Q: Which surface does the binder cover? The target is a bacterial non-heme iron oxygenase ferredoxin subunit, and the binder is a 74-residue helical miniprotein.

Target: MEDFERVAAKEDLPPGESLLVELDGIRIAVFNLDGEFYAIEDVCTHDGGPLVEGQILDGGQVECPRHGARFDIRTGEALSMPAFEPTPSYEVQVEDGDIYVEKPF

Starting binder: QSEEELREYRRKLAGSMRELRRGFKRIVRQNPDLSLEEALRRFIRAEGIPEFARQFFRGFWRHLERLYRAYKAQ

Here is the predicted structure of the unmutated complex.
């Protein structure tokens, strides 16, 4: 678990929900997709919009609330215009009911 | 440098971003005396980043810069 930080109990992030955390000054959106946890940086690469506030769509996508750019929650890949670049993703581990996120460093 | 090459590299970047980030972190941790510019040059050489990609994907380069600054602020 070196290079990981505990961010929440998994029961505090129910399926279909997201949580904003900040690690080393970097905003990270953590998602629960049907009991699986994923983390991407909380930034739309088009305009900086907060992905944690976006609508979670079928197929593990999140839609930026500003201009509707969609990103793959599992990988951070940009899936639709106006976004072109992927947003960074981070590894997530669940241990003893706690969510751990890969530290940006 | 063509639009097709740029699209191909975008897909590659999306699939490799974690490992690329980890590789950069390794360079910085193993070589703490490098400036940001020196660390980036070594990273570009080690990963074989093509010239056209160096001019594009500003978000990725900003991401690495943020990591370097955060590490040095520790």
């Amino acid at each position: 678990m070196e290079d990981f930080e505990r961010v929440a109990a998994k029961e505090d992030l129910p399926p279909g929900e997201s949580l904003l955390v900040e690690l080393d000054g970097i905003r990270i959106a953590v998602f629960n997709l049907d009991g699986e946890f994923y983390a991407i940086e909380d930034v739309c690469t088009h305009d900086g919009g907060p992905l944690v506030e976006g609508q979670i769509l079928d197929g593990g996508q999140v839609e930026c609330p500003r201009h509707g750019a969609r990103f793959d929650i599992r990988t951070g890949e940009a899936l639709s215009m106006p976004a072109f670049e992927p947003t960074p993703s981070y590894e997530v581990q669940v241990e003893d009911g706690d969510i751990y996120v890969e530290k940006p460093f | 440098q063509s639009e097709e090459e740029l699209r191909e590299y975008r897909r590659k970047l999306a699939g490799s971003m974690r490992e690329l980030r980890r590789g950069f972190k390794r360079i910085v941790r193993q070589n703490p005396d490098l400036s940001l510019e020196e660390a980036l040059r070594r990273f570009i050489r080690a990963e074989g980043i093509p010239e056209f990609a160096r001019q594009f994907f500003r978000g990725f380069w900003r991401h690495l810069e943020r990591l370097y600054r955060a590490y040095k602020a520790q």

A: It covers a surface made mostly of loops. The target offers nonpolar rings at Phe84, Pro86, Pro88, Tyr90, Pro104 and Phe105, interspersed with acids such as Glu77, Glu85, Glu91 and Glu102. The binder meets them with helix 1, helix 4 and the loop preceding helix 4. All structures and binding effects here are computed, and none is measured.

Q: Taking the starting binder as the template, the best design so far, what do R10N and L13S do together?

A: Computed binding stays about level. In helix 1, Asn10 keeps the contact Arg10 has with the target's Phe84, adds Glu77 and Pro86, and hydrogen-bonds to the backbone of Ala78. However, Ser13 only grazes Pro86, which Leu13 rests against, and the binder's Phe57 and Phe60 lose contacts. Gains and losses may cancel.

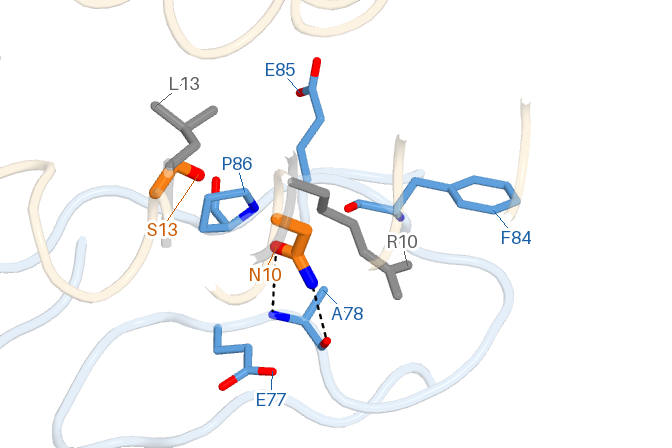
R10N and L13S near the target's Glu77, Phe84 and Pro86, with old side chains gray, new ones orange and target residues blue. Dashes in these pictures mark polar contacts in a single prediction; some don't hold up in repeat predictions, and the text doesn't count them.

Q: What about F56E?

A: It makes little difference to predicted binding. Neither phenylalanine nor glutamate at this loop position keeps in touch with the target, which probably explains why so drastic a swap is tolerated.

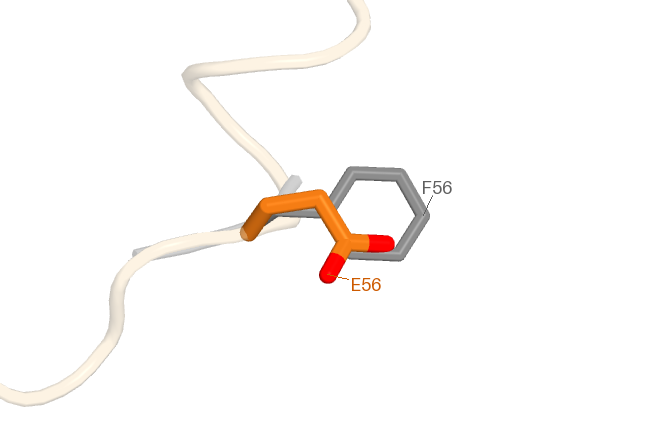
F56E, with no target residue near enough to draw.

Q: And R58K, in helix 4?

A: The variant is predicted to bind about as tightly as the template. Arg58 hydrogen-bonds to the target's Glu85 through its own backbone, and lysine preserves both that bond and the positive charge.

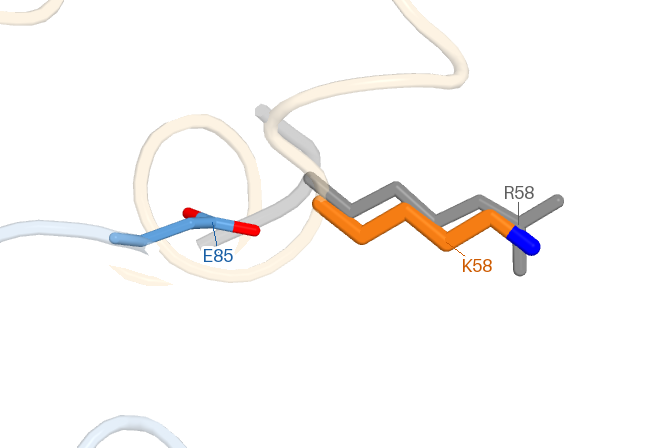
R58K beside the target's Glu85.

Q: How does F60T fare?

A: Computed binding hardly moves. Thr60 lacks the backbone hydrogen bond that Phe60 makes to the target's Glu85, and the binder's Phe57 and Arg58 also lose contacts. A new salt bridge from the binder's Arg62 to Glu85 may compensate.

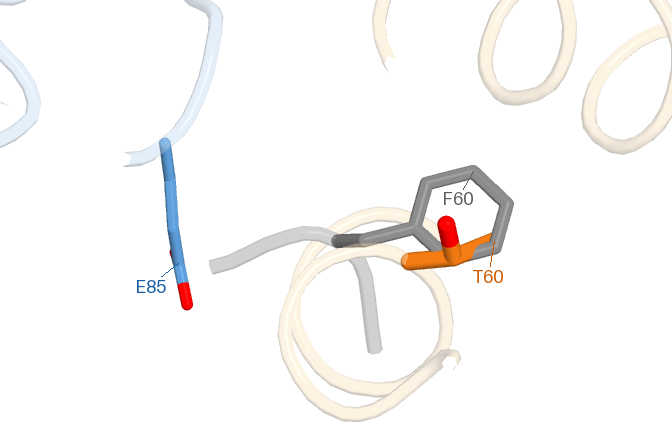
F60T beside the target's Glu85.

Q: What happens with A14K and R18I?

A: Computed binding goes down, and the binder cannot be placed reliably. In the template, Ala14 lies against the target's Glu77 and Pro86, while Arg18 hydrogen-bonds to Ser89 and touches Glu91. A long lysine might not fit where alanine sits, but this pair alone cannot assign the loss to either mutation.

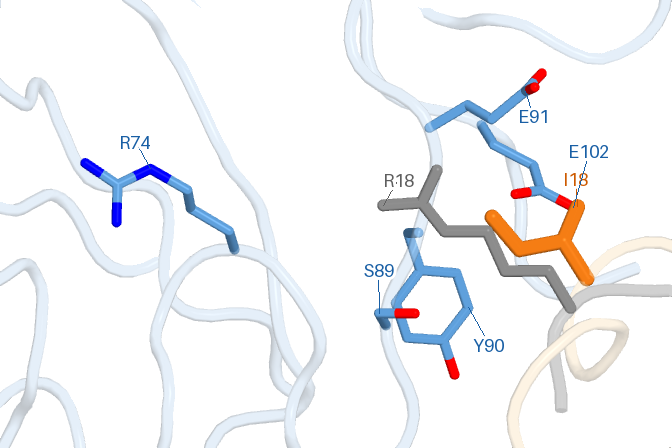
R18I near the target's Ser89, Tyr90 and Glu91.

Q: And L13I with R21M?

A: This variant is predicted to bind more weakly, with its position on the target uncertain. The template's Leu13 touches the target's Pro86. Its Arg21 lies against Tyr90, hydrogen-bonds to the backbone of Ser89 and forms a salt bridge with Glu102. Methionine cannot replace those polar interactions, a plausible cause, though the branched Ile13 may contribute.

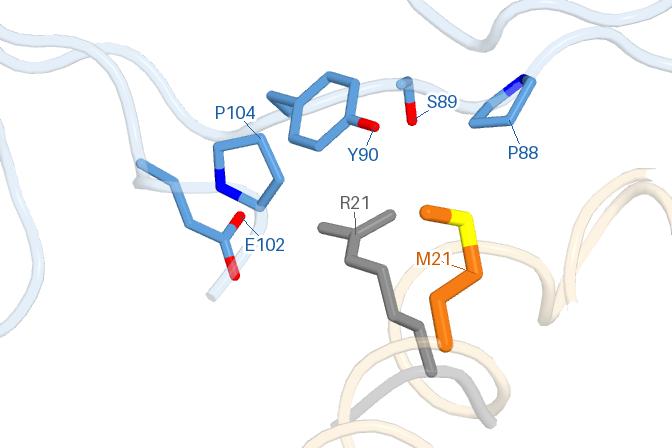
R21M near the target's Ser89, Tyr90 and Glu102.

Q: What does R18I do alone?

A: Computed binding goes up sharply, and this variant becomes the template. Ile18 gives up arginine's hydrogen bond to the target's Ser89 and settles against Tyr90 and Glu91. A compact hydrophobic side chain seems better suited to that aromatic ring. Elsewhere, the binder's Arg10 gains a salt bridge to Glu77 and contact with Pro86, which Met17 leaves. The result also points to A14K as the likely problem in the earlier pair.

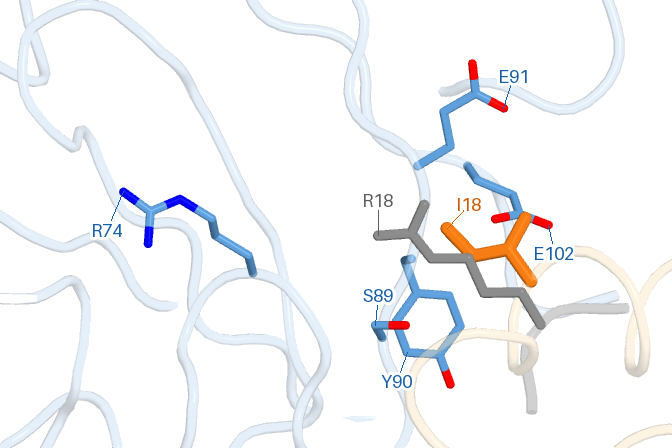
R18I near the target's Ser89, Tyr90 and Glu91.

Q: On that template, what is the effect of R58Y?

A: Predicted binding is essentially unchanged. Tyr58 keeps the backbone hydrogen bond to the target's Glu85, so a positive charge at this position appears dispensable.

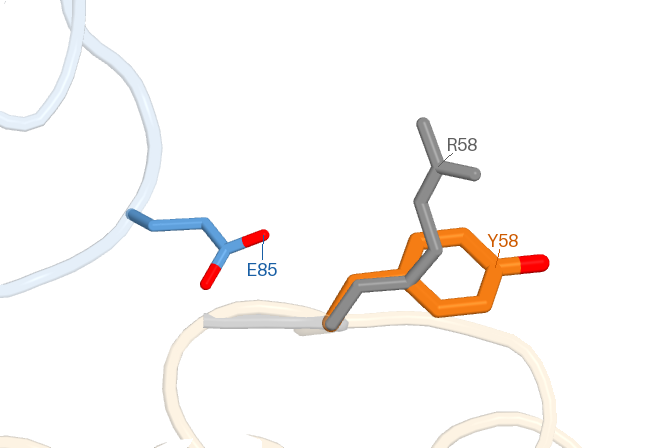
R58Y beside the target's Glu85.

Q: How about R21F and R22K together?

A: The prediction is much weaker binding, with no dependable arrangement of the complex. Phenylalanine cannot reproduce Arg21's bonds to the target's Ser89 and Glu102. Lysine keeps the charge of Arg22 but may bridge less well to Glu91 and Glu102. Both variants that remove Arg21 lose ground, which suggests it matters, although each carries another mutation.

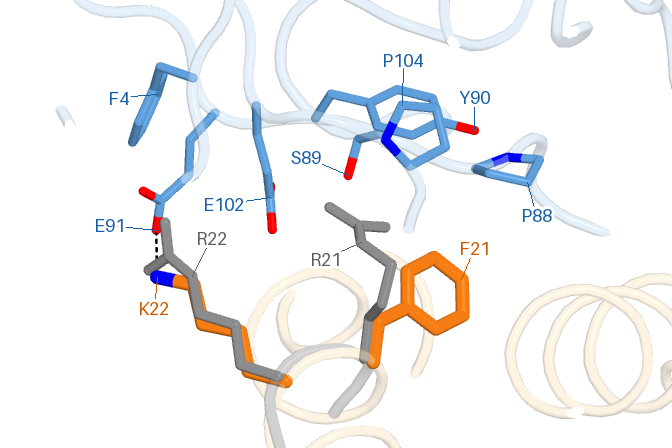
R21F and R22K near the target's Ser89, Tyr90, Glu91 and Glu102.

Q: What does K25P do?

A: Computed binding drops steeply, and the binder's placement becomes unreliable. The template's Lys25 hydrogen-bonds to the backbone of the target's Lys103 and lies along Phe105. Proline has neither the reach nor the amino group for this, and it probably distorts helix 1 as well.

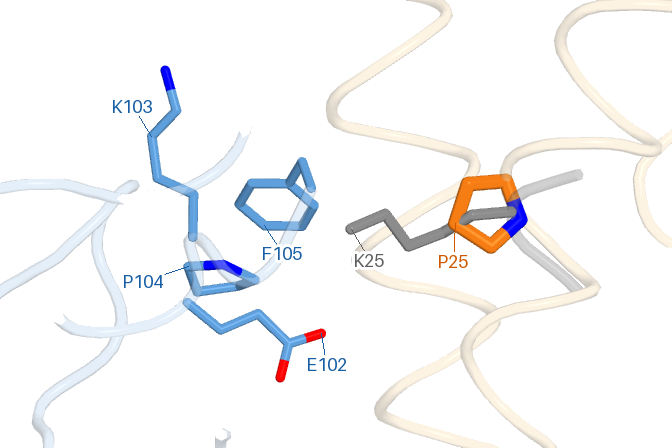
K25P overlaid on the template's pose, near the target's Lys103, Pro104 and Phe105.

Q: And F57H with F60N?

A: The variant is predicted to bind far more weakly, and no trustworthy complex emerges. The template's Phe57, in the loop, rests on the target's Phe84 and Glu85, while Phe60 only brushes Glu85. Making both polar could weaken that contact or the binder's own core. The earlier tolerance of F60T casts some suspicion on F57H, but asparagine need not behave like threonine.

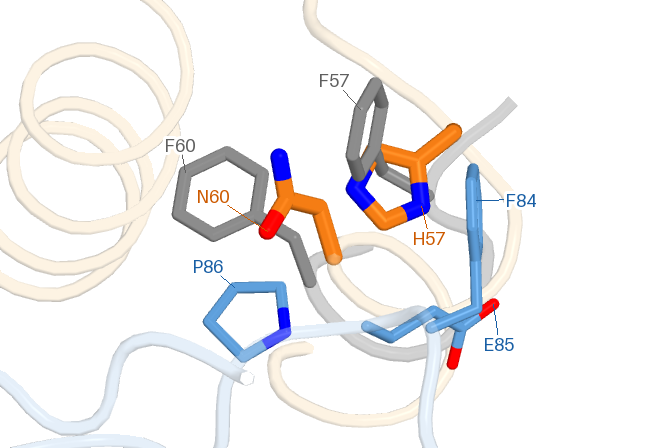
F57H and F60N near the target's Phe84, Glu85 and Pro86.

Q: What comes of G59H?

A: Computed binding goes up, so G59H joins R18I in the template. Gly59, in helix 4, offers only a backbone hydrogen bond to the target's Glu85. Histidine keeps it, lays its ring against Thr45 and Glu85, and hydrogen-bonds to the backbone of Thr45. It appears to fill unused space with a group that suits these polar neighbors. The binder's Val28 also gains contact with the target's Phe105.

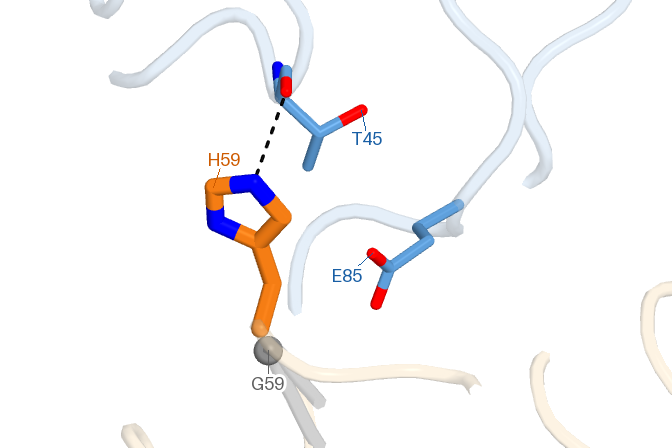
G59H near the target's Thr45 and Glu85.

Q: What about R11Y?

A: There is no appreciable change in computed binding. In helix 1, tyrosine leans on the target's Glu77 much as Arg11 does, so this contact seems not to depend on charge. Elsewhere, the binder's Arg10 and Arg29 gain hydrogen bonds to the target's backbone, while its Leu67 loses touch with Phe105.

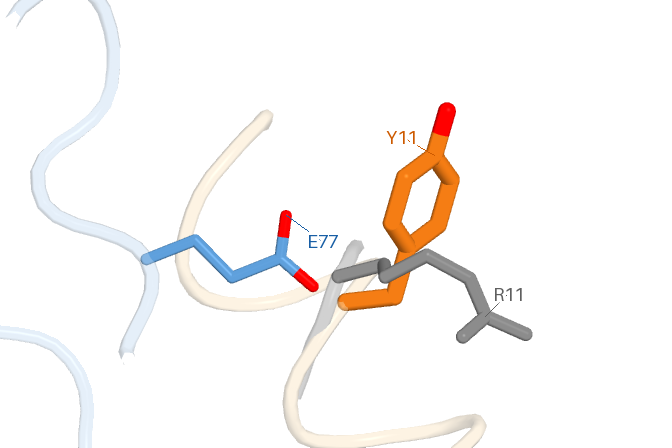
R11Y beside the target's Glu77.

Q: How do K25V and R29E fare together?

A: Computed binding goes down a long way, and the binder adopts a different pose. In the template, Lys25 hydrogen-bonds to the backbone of the target's Lys103 and Pro104 and touches Phe105, while Arg29 forms a salt bridge with Asp3. In the variant, Val25 just skims Glu85 and Glu29 has no lasting partner. Valine cannot make lysine's side-chain bonds, and glutamate would be expected to repel Asp3, so either could dislodge this end of helix 1.

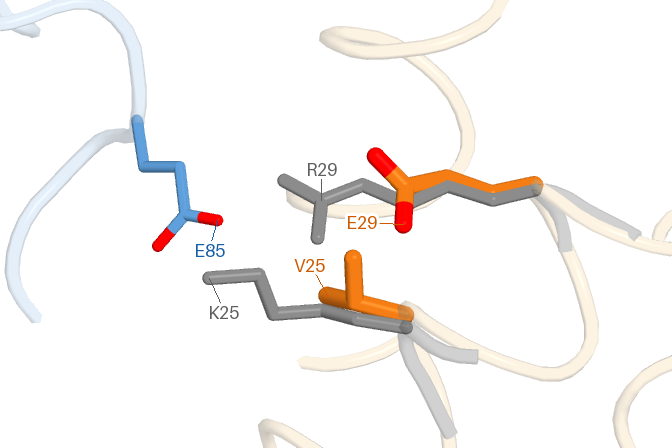
K25V and R29E, with the template overlaid on the variant's pose and the target's Glu85 drawn.

Q: And K25G with F57Y?

A: Much weaker binding is predicted, and where the binder sits is unclear. Glycine removes the side chain that reaches the target's Lys103, Pro104 and Phe105, and it tends to loosen helices. Tyrosine adds a hydroxyl to a ring that lies against Phe84, Glu85 and Pro86. The effects cannot be separated, but every replacement of Lys25 so far accompanies a large loss.

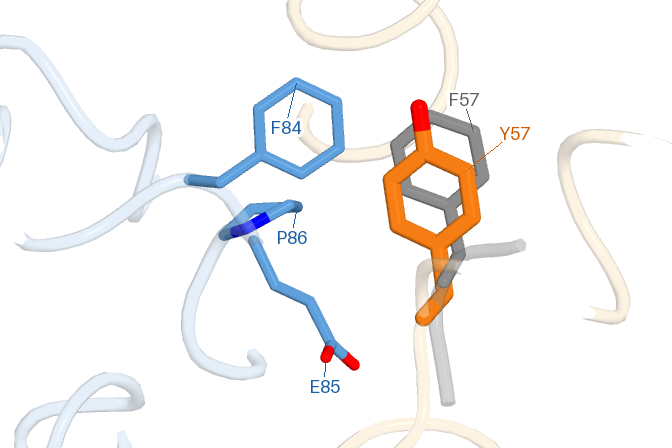
F57Y near the target's Phe84, Glu85 and Pro86.

Q: What do Y68W and A70I do in helix 4?

A: The variant is predicted to bind more tightly, and both mutations enter the template. Ala70 makes no lasting contact, whereas Ile70 reaches the target's Asp24, Ile26 and Phe105, the latter two being natural partners for a hydrophobic side chain. Tyr68 only grazes Phe105, and Trp68 has no persistent target contact. The contacts suggest A70I as the source of the gain, but neither mutation is tested alone, and tryptophan could act through the binder's fold.

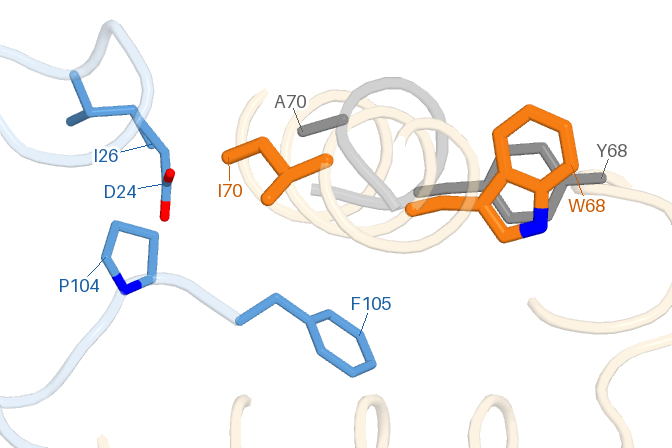
Y68W and A70I near the target's Asp24, Ile26, Pro104 and Phe105.

Q: What happens with R58H?

A: Computed binding falls sharply, and the complex can no longer be modelled with confidence. The template's Arg58 bonds to the target's Glu85 through its backbone, which histidine could also do, and lysine and tyrosine are tolerated in earlier templates. The contacts do not explain this loss.

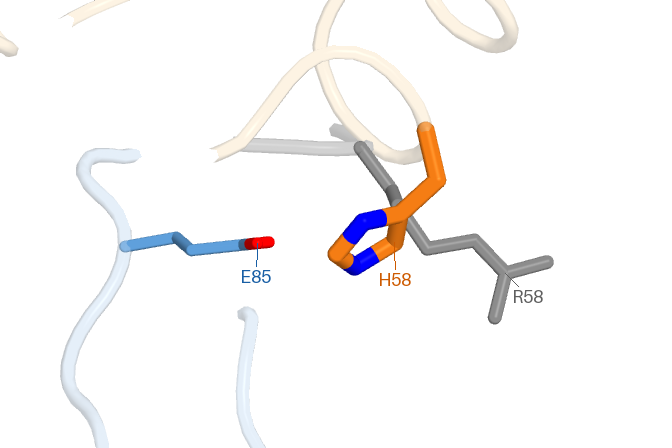
R58H beside the target's Glu85.

Q: Which design is best overall?

A: It is the template carrying R18I, G59H, Y68W and A70I. It is predicted to bind far more tightly than the starting binder, and its interface is modelled with confidence.

Final binder: QSEEELREYRRKLAGSMIELRRGFKRIVRQNPDLSLEEALRRFIRAEGIPEFARQFFRHFWRHLERLWRIYKAQ

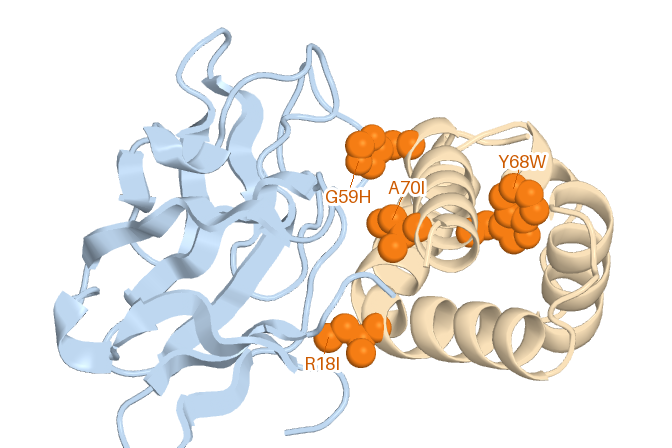
The final complex, with the target pale blue, the binder pale orange and side chains that differ from the start as orange spheres.

Q: What does this target want from a binder?

A: The predictions favor hydrophobic side chains against its exposed nonpolar patches, with polar anchors alongside. The clearest case is isoleucine at binder position 18, against the target's Tyr90. Isoleucine at 70, against Ile26 and Phe105, is also favored, though only in company with Trp68. At 59, histidine supplies both packing and a hydrogen bond to the target's Thr45.

The predictions also favor keeping the binder's long, positively charged anchors: Arg21 for the target's Ser89 and Glu102, Arg22 for Glu91, Lys25 for the backbone of Lys103 and Pro104, and Arg29 for Asp3. The binder's small Ala14 beside Pro86 and its Phe57 against Phe84 look worth retaining too. Much of this evidence comes from paired mutations, so the individual contributions are uncertain.

Binder positions 11 and 56 tolerate the replacements tried, and 58 accepts lysine or tyrosine. The predictions disfavor proline at 25 and histidine at 58 and, less certainly, lysine at 14, an acid at 29, uncharged replacements for Arg21 or Lys25, and making positions 57 and 60 polar together.